The target is a lipocalin-like domain-containing protein from Bacteroidota.

Target sequence: MQTSSESVQAVSNLVVSGSWSITSYVDSGTDETSDYAGYSFSFNSDGSLDAVNGSTMITGTWSVTSDDSSDDDDYDSTDDIDFNIFFAAPPNFEELSDDWDIVSRSSTRIELIDISGGNGGTDTLTFEKN

Starting nanobody, numbered sequentially along the chain: QVQLVESGGGLVQAGGSLRLSCAASGSISSILAMGWYRQAPGKERELVAAIYLIGGSTYYADSVKGRFTISRDNAKNTVYLQMNSLKPEDTAVYYCAAWDMAYKTKYWGQGTQVTVSS

Here is the predicted structure of the unmutated complex.
Amino acid sequence: MQTSSESVQAVSNLVVSGSWSITSYVDSGTDETSDYAGYSFSFNSDGSLDAVNGSTMITGTWSVTSDDSSDDDDYDSTDDIDFNIFFAAPPNFEELSDDWDIVSRSSTRIELIDISGGNGGTDTLTFEKN
Amino acid sequence: QVQLVESGGGLVQAGGSLRLSCAASGSISSILAMGWYRQAPGKERELVAAIYLIGGSTYYADSVKGRFTISRDNAKNTVYLQMNSLKPEDTAVYYCAAWDMAYKTKYWGQGTQVTVSS
Repeated sequence: MQTSSESVQAVSNLVVSGSWSITSYVDSGTDETSDYAGYSFSFNSDGSLDAVNGSTMITGTWSVTSDDSSDDDDYDSTDDIDFNIFFAAPPNFEELSDDWDIVSRSSTRIELIDISGGNGGTDTLTFEKN
Repeated sequence: QVQLVESGGGLVQAGGSLRLSCAASGSISSILAMGWYRQAPGKERELVAAIYLIGGSTYYADSVKGRFTISRDNAKNTVYLQMNSLKPEDTAVYYCAAWDMAYKTKYWGQGTQVTVSS
């Protein structure tokens, strides 16, 4: 089992390689994946996040952080890692902004989940490498 | 917490210029972007311009592209909005905003009035 610091670096190294597509986005049970069709995402090493579709480019930010300060001490798991995504605009990209938890990752696929504060709605977001 | 203090508003003739400033203080290390919204009477607050603190990328609403420029001074934790070629429809209260992803909240200044007379 990797330490939190090594897991943060491993996820960061994974996503900066190549470009990615959203292959699933479910917003509280509603599949909105098609809103992102055609966008290619680049997670840049400086923390910028570029989504490109033809001549359209939307820029945001990303980071991977450890969250070991807020939860019960009974939990010691790799889901202490936040995959943070932020877009200020437009509204459908601002919607992706969250401190996502990682469900699973591989060399070509990252599955994310967000269970809104206090066990509110559940969102899922999947990136696959192009 | 984060405090945002705007300045630079006022009355200006159509075609004129103003420069707004927004100074950020407090727990600012997790701020991802800063920007400006505006709200005219009876209308919804709308995003005018934003600047990302990583990379320095900017966003502008279509209605202000080519006339307004957002910039920042990292040393002063201050964001500026240079507003040129002002029109009466730019009349609004302008609010500084800061996005803090760590708490999923936006911080707001108290606003500064911009009035463009014809």

All structures and effects on binding here are computed, and none has been tested experimentally.

## Round 1

We begin in the binder's CDR2 with Y52→I. The tyrosine lies against target T59, G60, T61, F86 and A88, and hydrogen-bonds to the backbone of T59 and A88. The variant scores level with the starting design, which remains the current lead. Isoleucine only grazes this patch and loses the hydrogen bonds, so the contacts don't explain the tie.

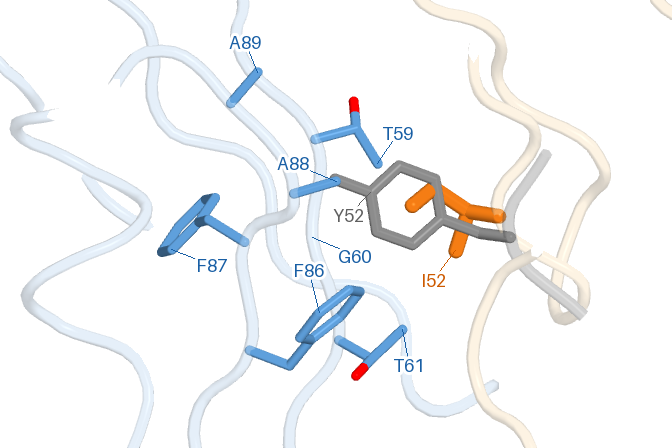
Y52→I near target T59, T61, F86 and A88, with the old side chain gray, the new one orange and the target blue. Throughout, dashed lines are the polar contacts of just the one model drawn; the discussion ignores those that don't recur across predictions.

## Round 2

Next come L32→R and A33→V in CDR1, with W99→L in CDR3. All three original residues touch target F86, and W99 also meets A88. The combination is predicted to weaken binding sharply. No reliable pose emerges. Disrupting the hydrophobic cover around F86 may be responsible, though we can't single out a mutation.

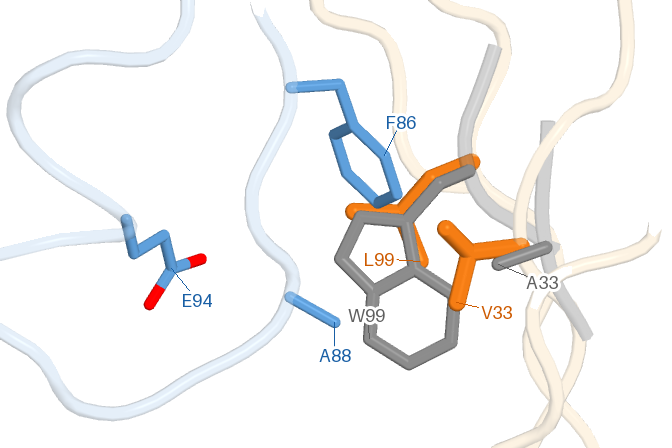
W99→L and A33→V, overlaid on the earlier pose near target F86, A88 and E94.

## Round 3

Y59→L changes a CDR2 tyrosine that rests on target A89. This variant is superior by the score and becomes the current lead. Leucine just brushes target T59, A88 and A89, while binder W99 gains a hydrogen bond to target E94. Perhaps the smaller side chain lets the binder settle more favorably.

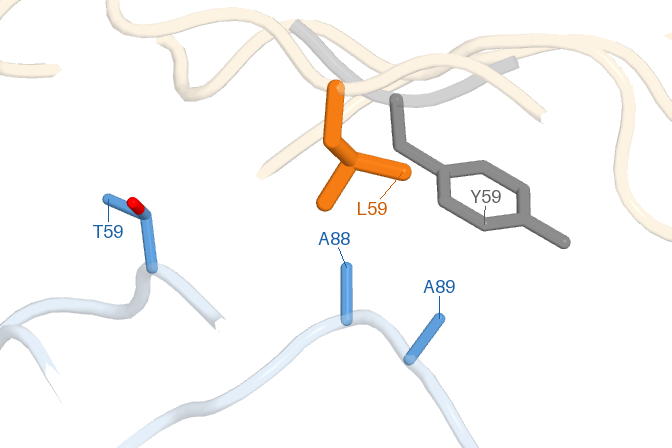
Y59→L near target T59, A88 and A89.

## Round 4

Now we combine I28→T in CDR1 with Y103→K and K104→F in CDR3. Of the original residues, only K104 holds the target, through salt bridges to D98 and D114. We expect a weaker binder. T28 and K103 make no lasting contact, and F104 merely skims target D99. Losing the charge pairing is a plausible cause.

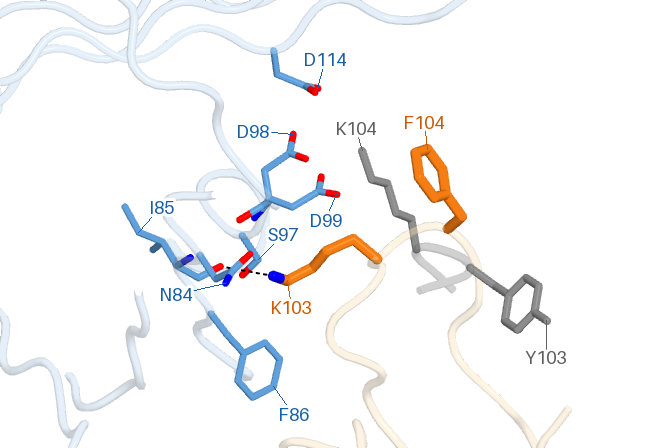
K104→F and Y103→K near target D98, D99 and D114.

## Round 5

K104→Y changes that same salt-bridging lysine on its own. The variant scores below the current lead. Tyrosine lies against target S97 and D98 and hydrogen-bonds to the D98 backbone, but this acidic patch apparently prefers a positive charge.

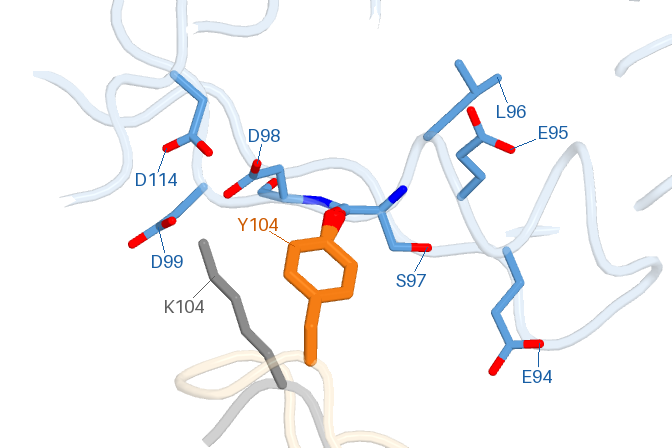
K104→Y near target S97, D98 and D114.

## Round 6

Here we have A50→K and Y52→L in CDR2, plus M101→K in CDR3. A50 grazes target A88, Y52 covers the patch around T59 and F86, and M101 touches S97 and D98. The result is far inferior by the score, with no dependable pose. Given the tie with isoleucine at 52, a lysine may be to blame, perhaps by burying a charge at 50.

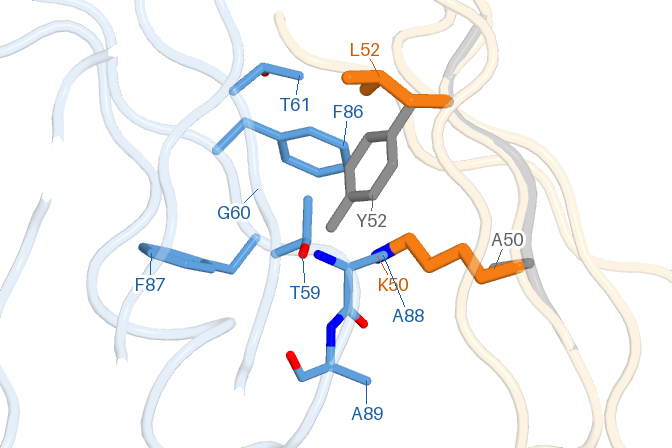
Y52→L and A50→K, overlaid on the earlier pose near target T59, F86 and A88.

## Round 7

Y52→F and S57→Q in CDR2 join K106→R in CDR3. Y52 hydrogen-bonds to the target backbone, S57 lightly touches target T59, and K106 pairs with target E94. Predicted binding weakens greatly, and the binder can't be placed with confidence. Phenylalanine lacks tyrosine's hydroxyl, but so does the tolerated isoleucine, leaving the cause unresolved.

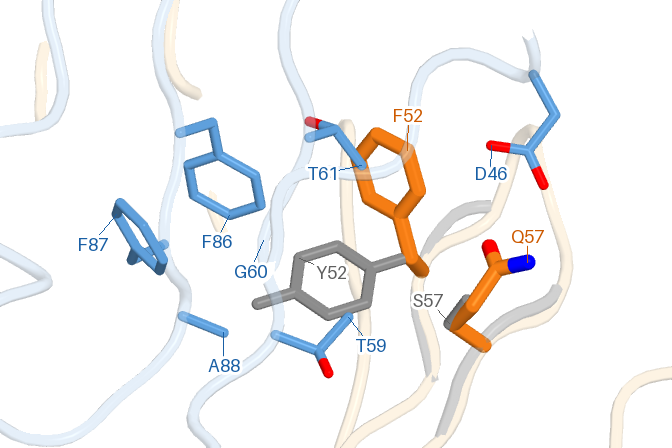
Y52→F and S57→Q, overlaid on the earlier pose near target T59, T61 and A88.

## Round 8

L32→N alters a CDR1 leucine lying against target F86. The score is essentially unchanged, and we keep the current lead. Asparagine still touches F86, suggesting that this contact needn't be strictly hydrophobic.

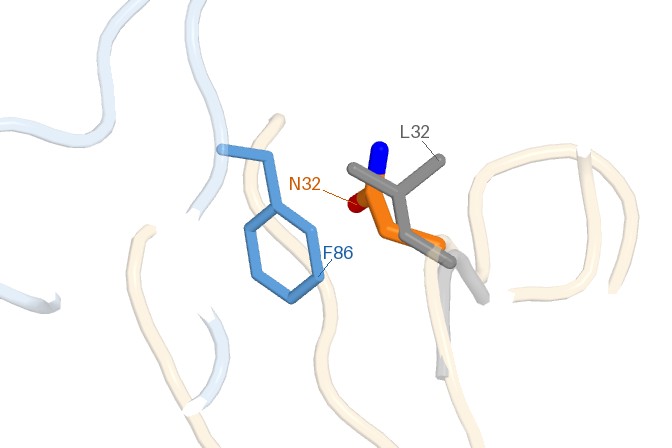
L32→N beside target F86.

## Round 9

Consider A50→I, S57→N and K106→N. The binder's A50 and S57 lightly touch target A88 and T59, respectively, and K106 forms a salt bridge with E94. Together the mutations are predicted to weaken binding. I50 and N57 sit more snugly, but N106 lets go of the target, and the W99–E94 and K104–D114 links to the target disappear. Those polar losses may outweigh the added packing.

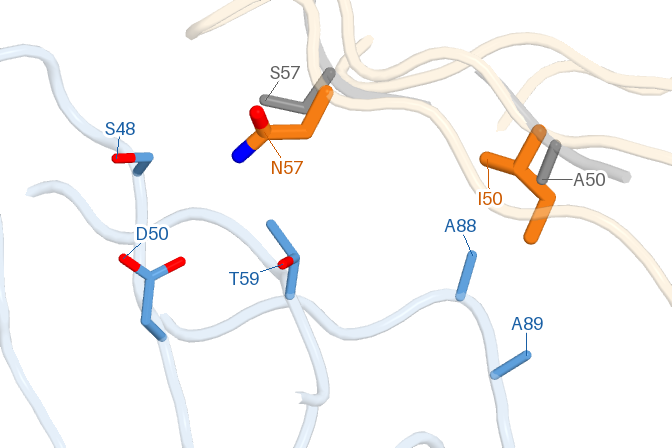
S57→N and A50→I near target T59 and A88.

## Round 10

W99→Y replaces the CDR3 tryptophan, which covers target F86 and A88 and hydrogen-bonds to E94 and the A88 backbone. This variant is expected to be a much weaker binder. Tyrosine retains only the F86 contact, although binder I54 picks up target G47. Tryptophan's larger ring system seems necessary to span the site.

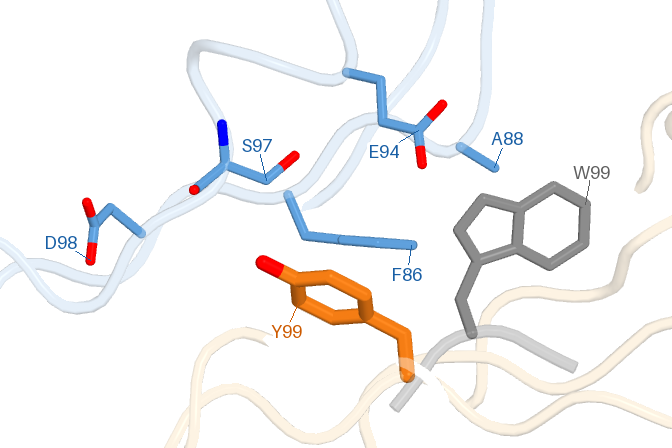
W99→Y near target F86, A88 and E94.

## Round 11

We take S57→E, L59→N and W99→S together. S57 and L59 skim the target around T59, while W99 engages F86, A88 and E94. The variant scores far below the current lead and has no trustworthy pose. Losing tryptophan could suffice, as round 10 suggests, though adding glutamate against an acidic target may contribute.

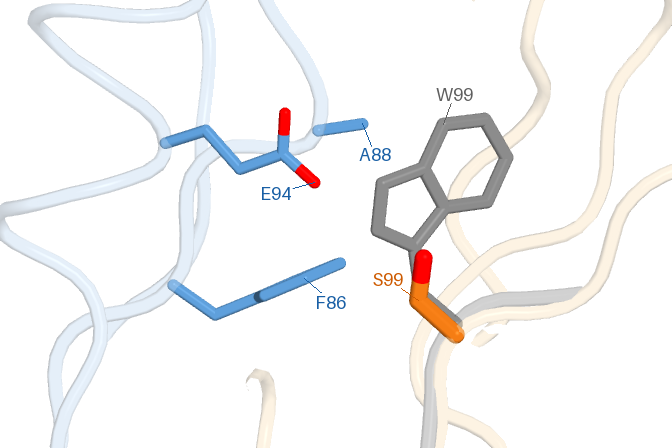
W99→S, overlaid on the earlier pose near target F86, A88 and E94.

## Round 12

L53→F in CDR2 accompanies M101→L and Y103→K in CDR3. Only M101 has steady contacts, with target S97 and D98. This set is predicted to strengthen binding, and we carry all three forward. L101 keeps those contacts and adds target N84, while binder I54 settles onto target G47 and T61. F53 and K103 make no stable contact. Better packing may explain the gain, but no mutation is isolated.

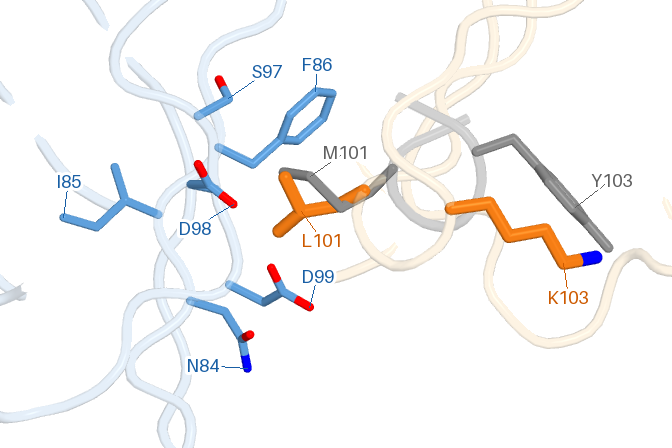
M101→L and Y103→K near target N84, S97 and D98.

## Round 13

D100→P changes a CDR3 aspartate with no persistent target contact. The variant is inferior by the score. Proline doesn't engage the target either, but its rigid backbone may shift the loop. Binder L101 loses target S97 and D98, and K104 loses its D98 salt bridge. New contacts, from binder L59 to A89 and K103 to D98, apparently don't compensate.

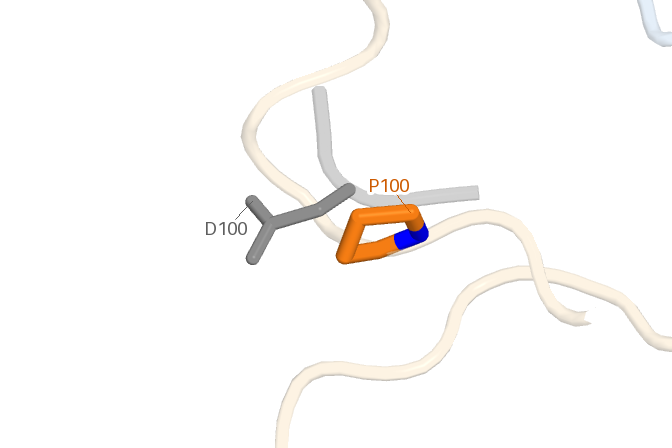
D100→P, with no target residue close enough to draw.

## Round 14

A50→V enlarges a CDR2 residue that now has no steady hold on the target. Predicted binding stays about the same, so the current lead stands. Valine reaches target A88, a contact that seems to add little.

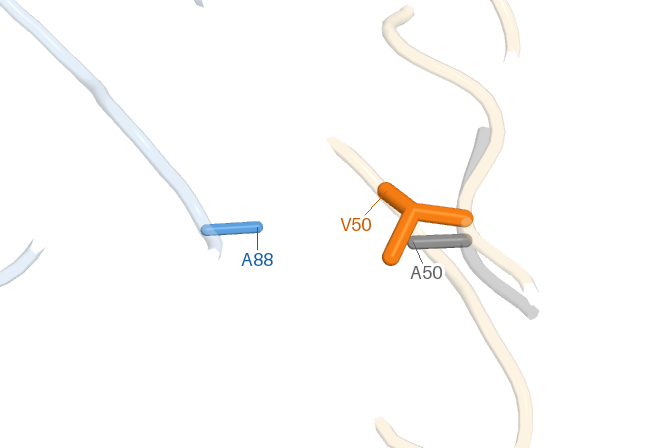
A50→V beside target A88.

## Round 15

D100→P returns, paired with T105→P. Neither original CDR3 residue keeps contact with the target. The pair scores above the current lead and takes its place. P100 grazes target F86, and P105 has no stable contact. Binder L101 trades target S97 for D99, K103 meets E95 and hydrogen-bonds to its backbone, and K104 releases D98 and D114. The prolines may reshape the loop together, although we never see T105→P alone.

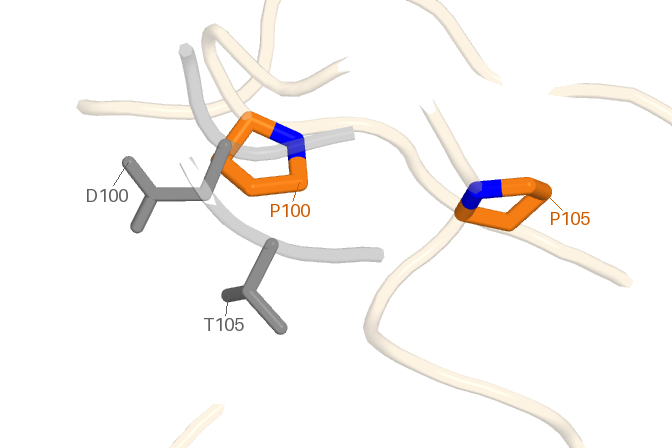
D100→P and T105→P, with no target residue close enough to draw.

## Round 16

Y52→D replaces the tyrosine that spans target T59, G60, T61, F86 and A88. We expect a far weaker binder. The pose changes, and aspartate holds only T61, through packing and a hydrogen bond. A short, negative side chain probably suits this uncharged patch poorly.

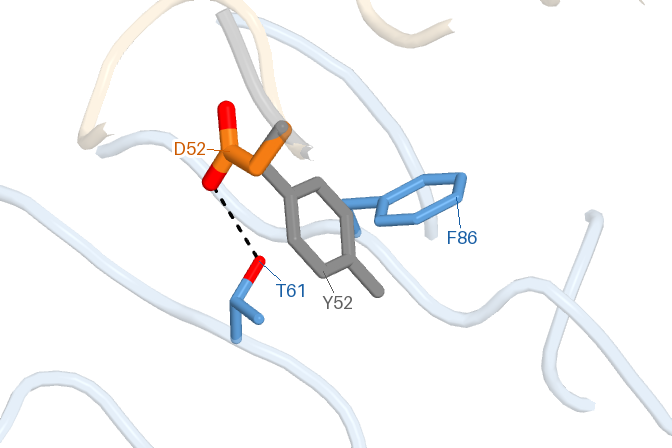
Y52→D near target T61 and F86, with the earlier binder overlaid on the new pose.

## What the predictions favor

The best design comes from round 15 and carries L53→F, Y59→L, D100→P, M101→L, Y103→K and T105→P. It scores far above the starting design, with a confidently modeled interface.

Final sequence: QVQLVESGGGLVQAGGSLRLSCAASGSISSILAMGWYRQAPGKERELVAAIYFIGGSTLYADSVKGRFTISRDNAKNTVYLQMNSLKPEDTAVYYCAAWPLAKKPKYWGQGTQVTVSS

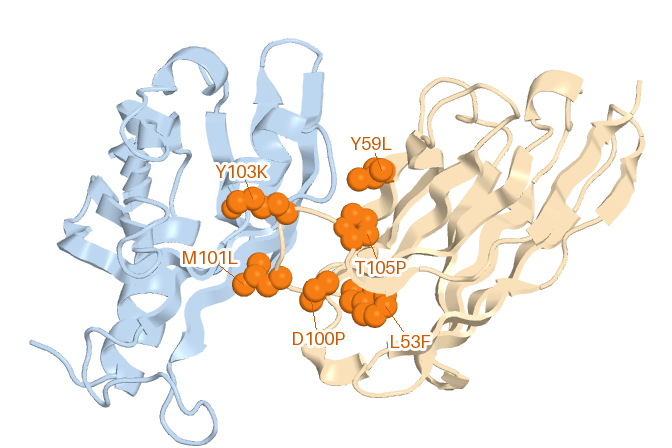
The final complex, with the target pale blue, the binder pale orange and side chains that differ from the start as orange spheres.

The predictions favor surrounding target F86 with binder L32, A33, Y52, W99 and L101. Keep tryptophan at 99, where even tyrosine falls far short. Position 52 appears to want a bulky, uncharged residue: tyrosine supplies backbone hydrogen bonds, and isoleucine is tolerated. Nearby, I54 packs against target G47 and T61, leucine is preferred to tyrosine at 59, and position 32 accepts asparagine.

The target's acidic stretch favors positive charge in CDR3. In the final model, binder K103 pairs with target D98 and hydrogen-bonds to the backbone of E95 and S97, while K104 pairs with E94. Prolines at 100 and 105 are favored together, possibly for the loop shape they set.

Avoid shrinking W99, putting aspartate at 52, trading K104 for an aromatic residue, or introducing proline at 100 without its partner at 105.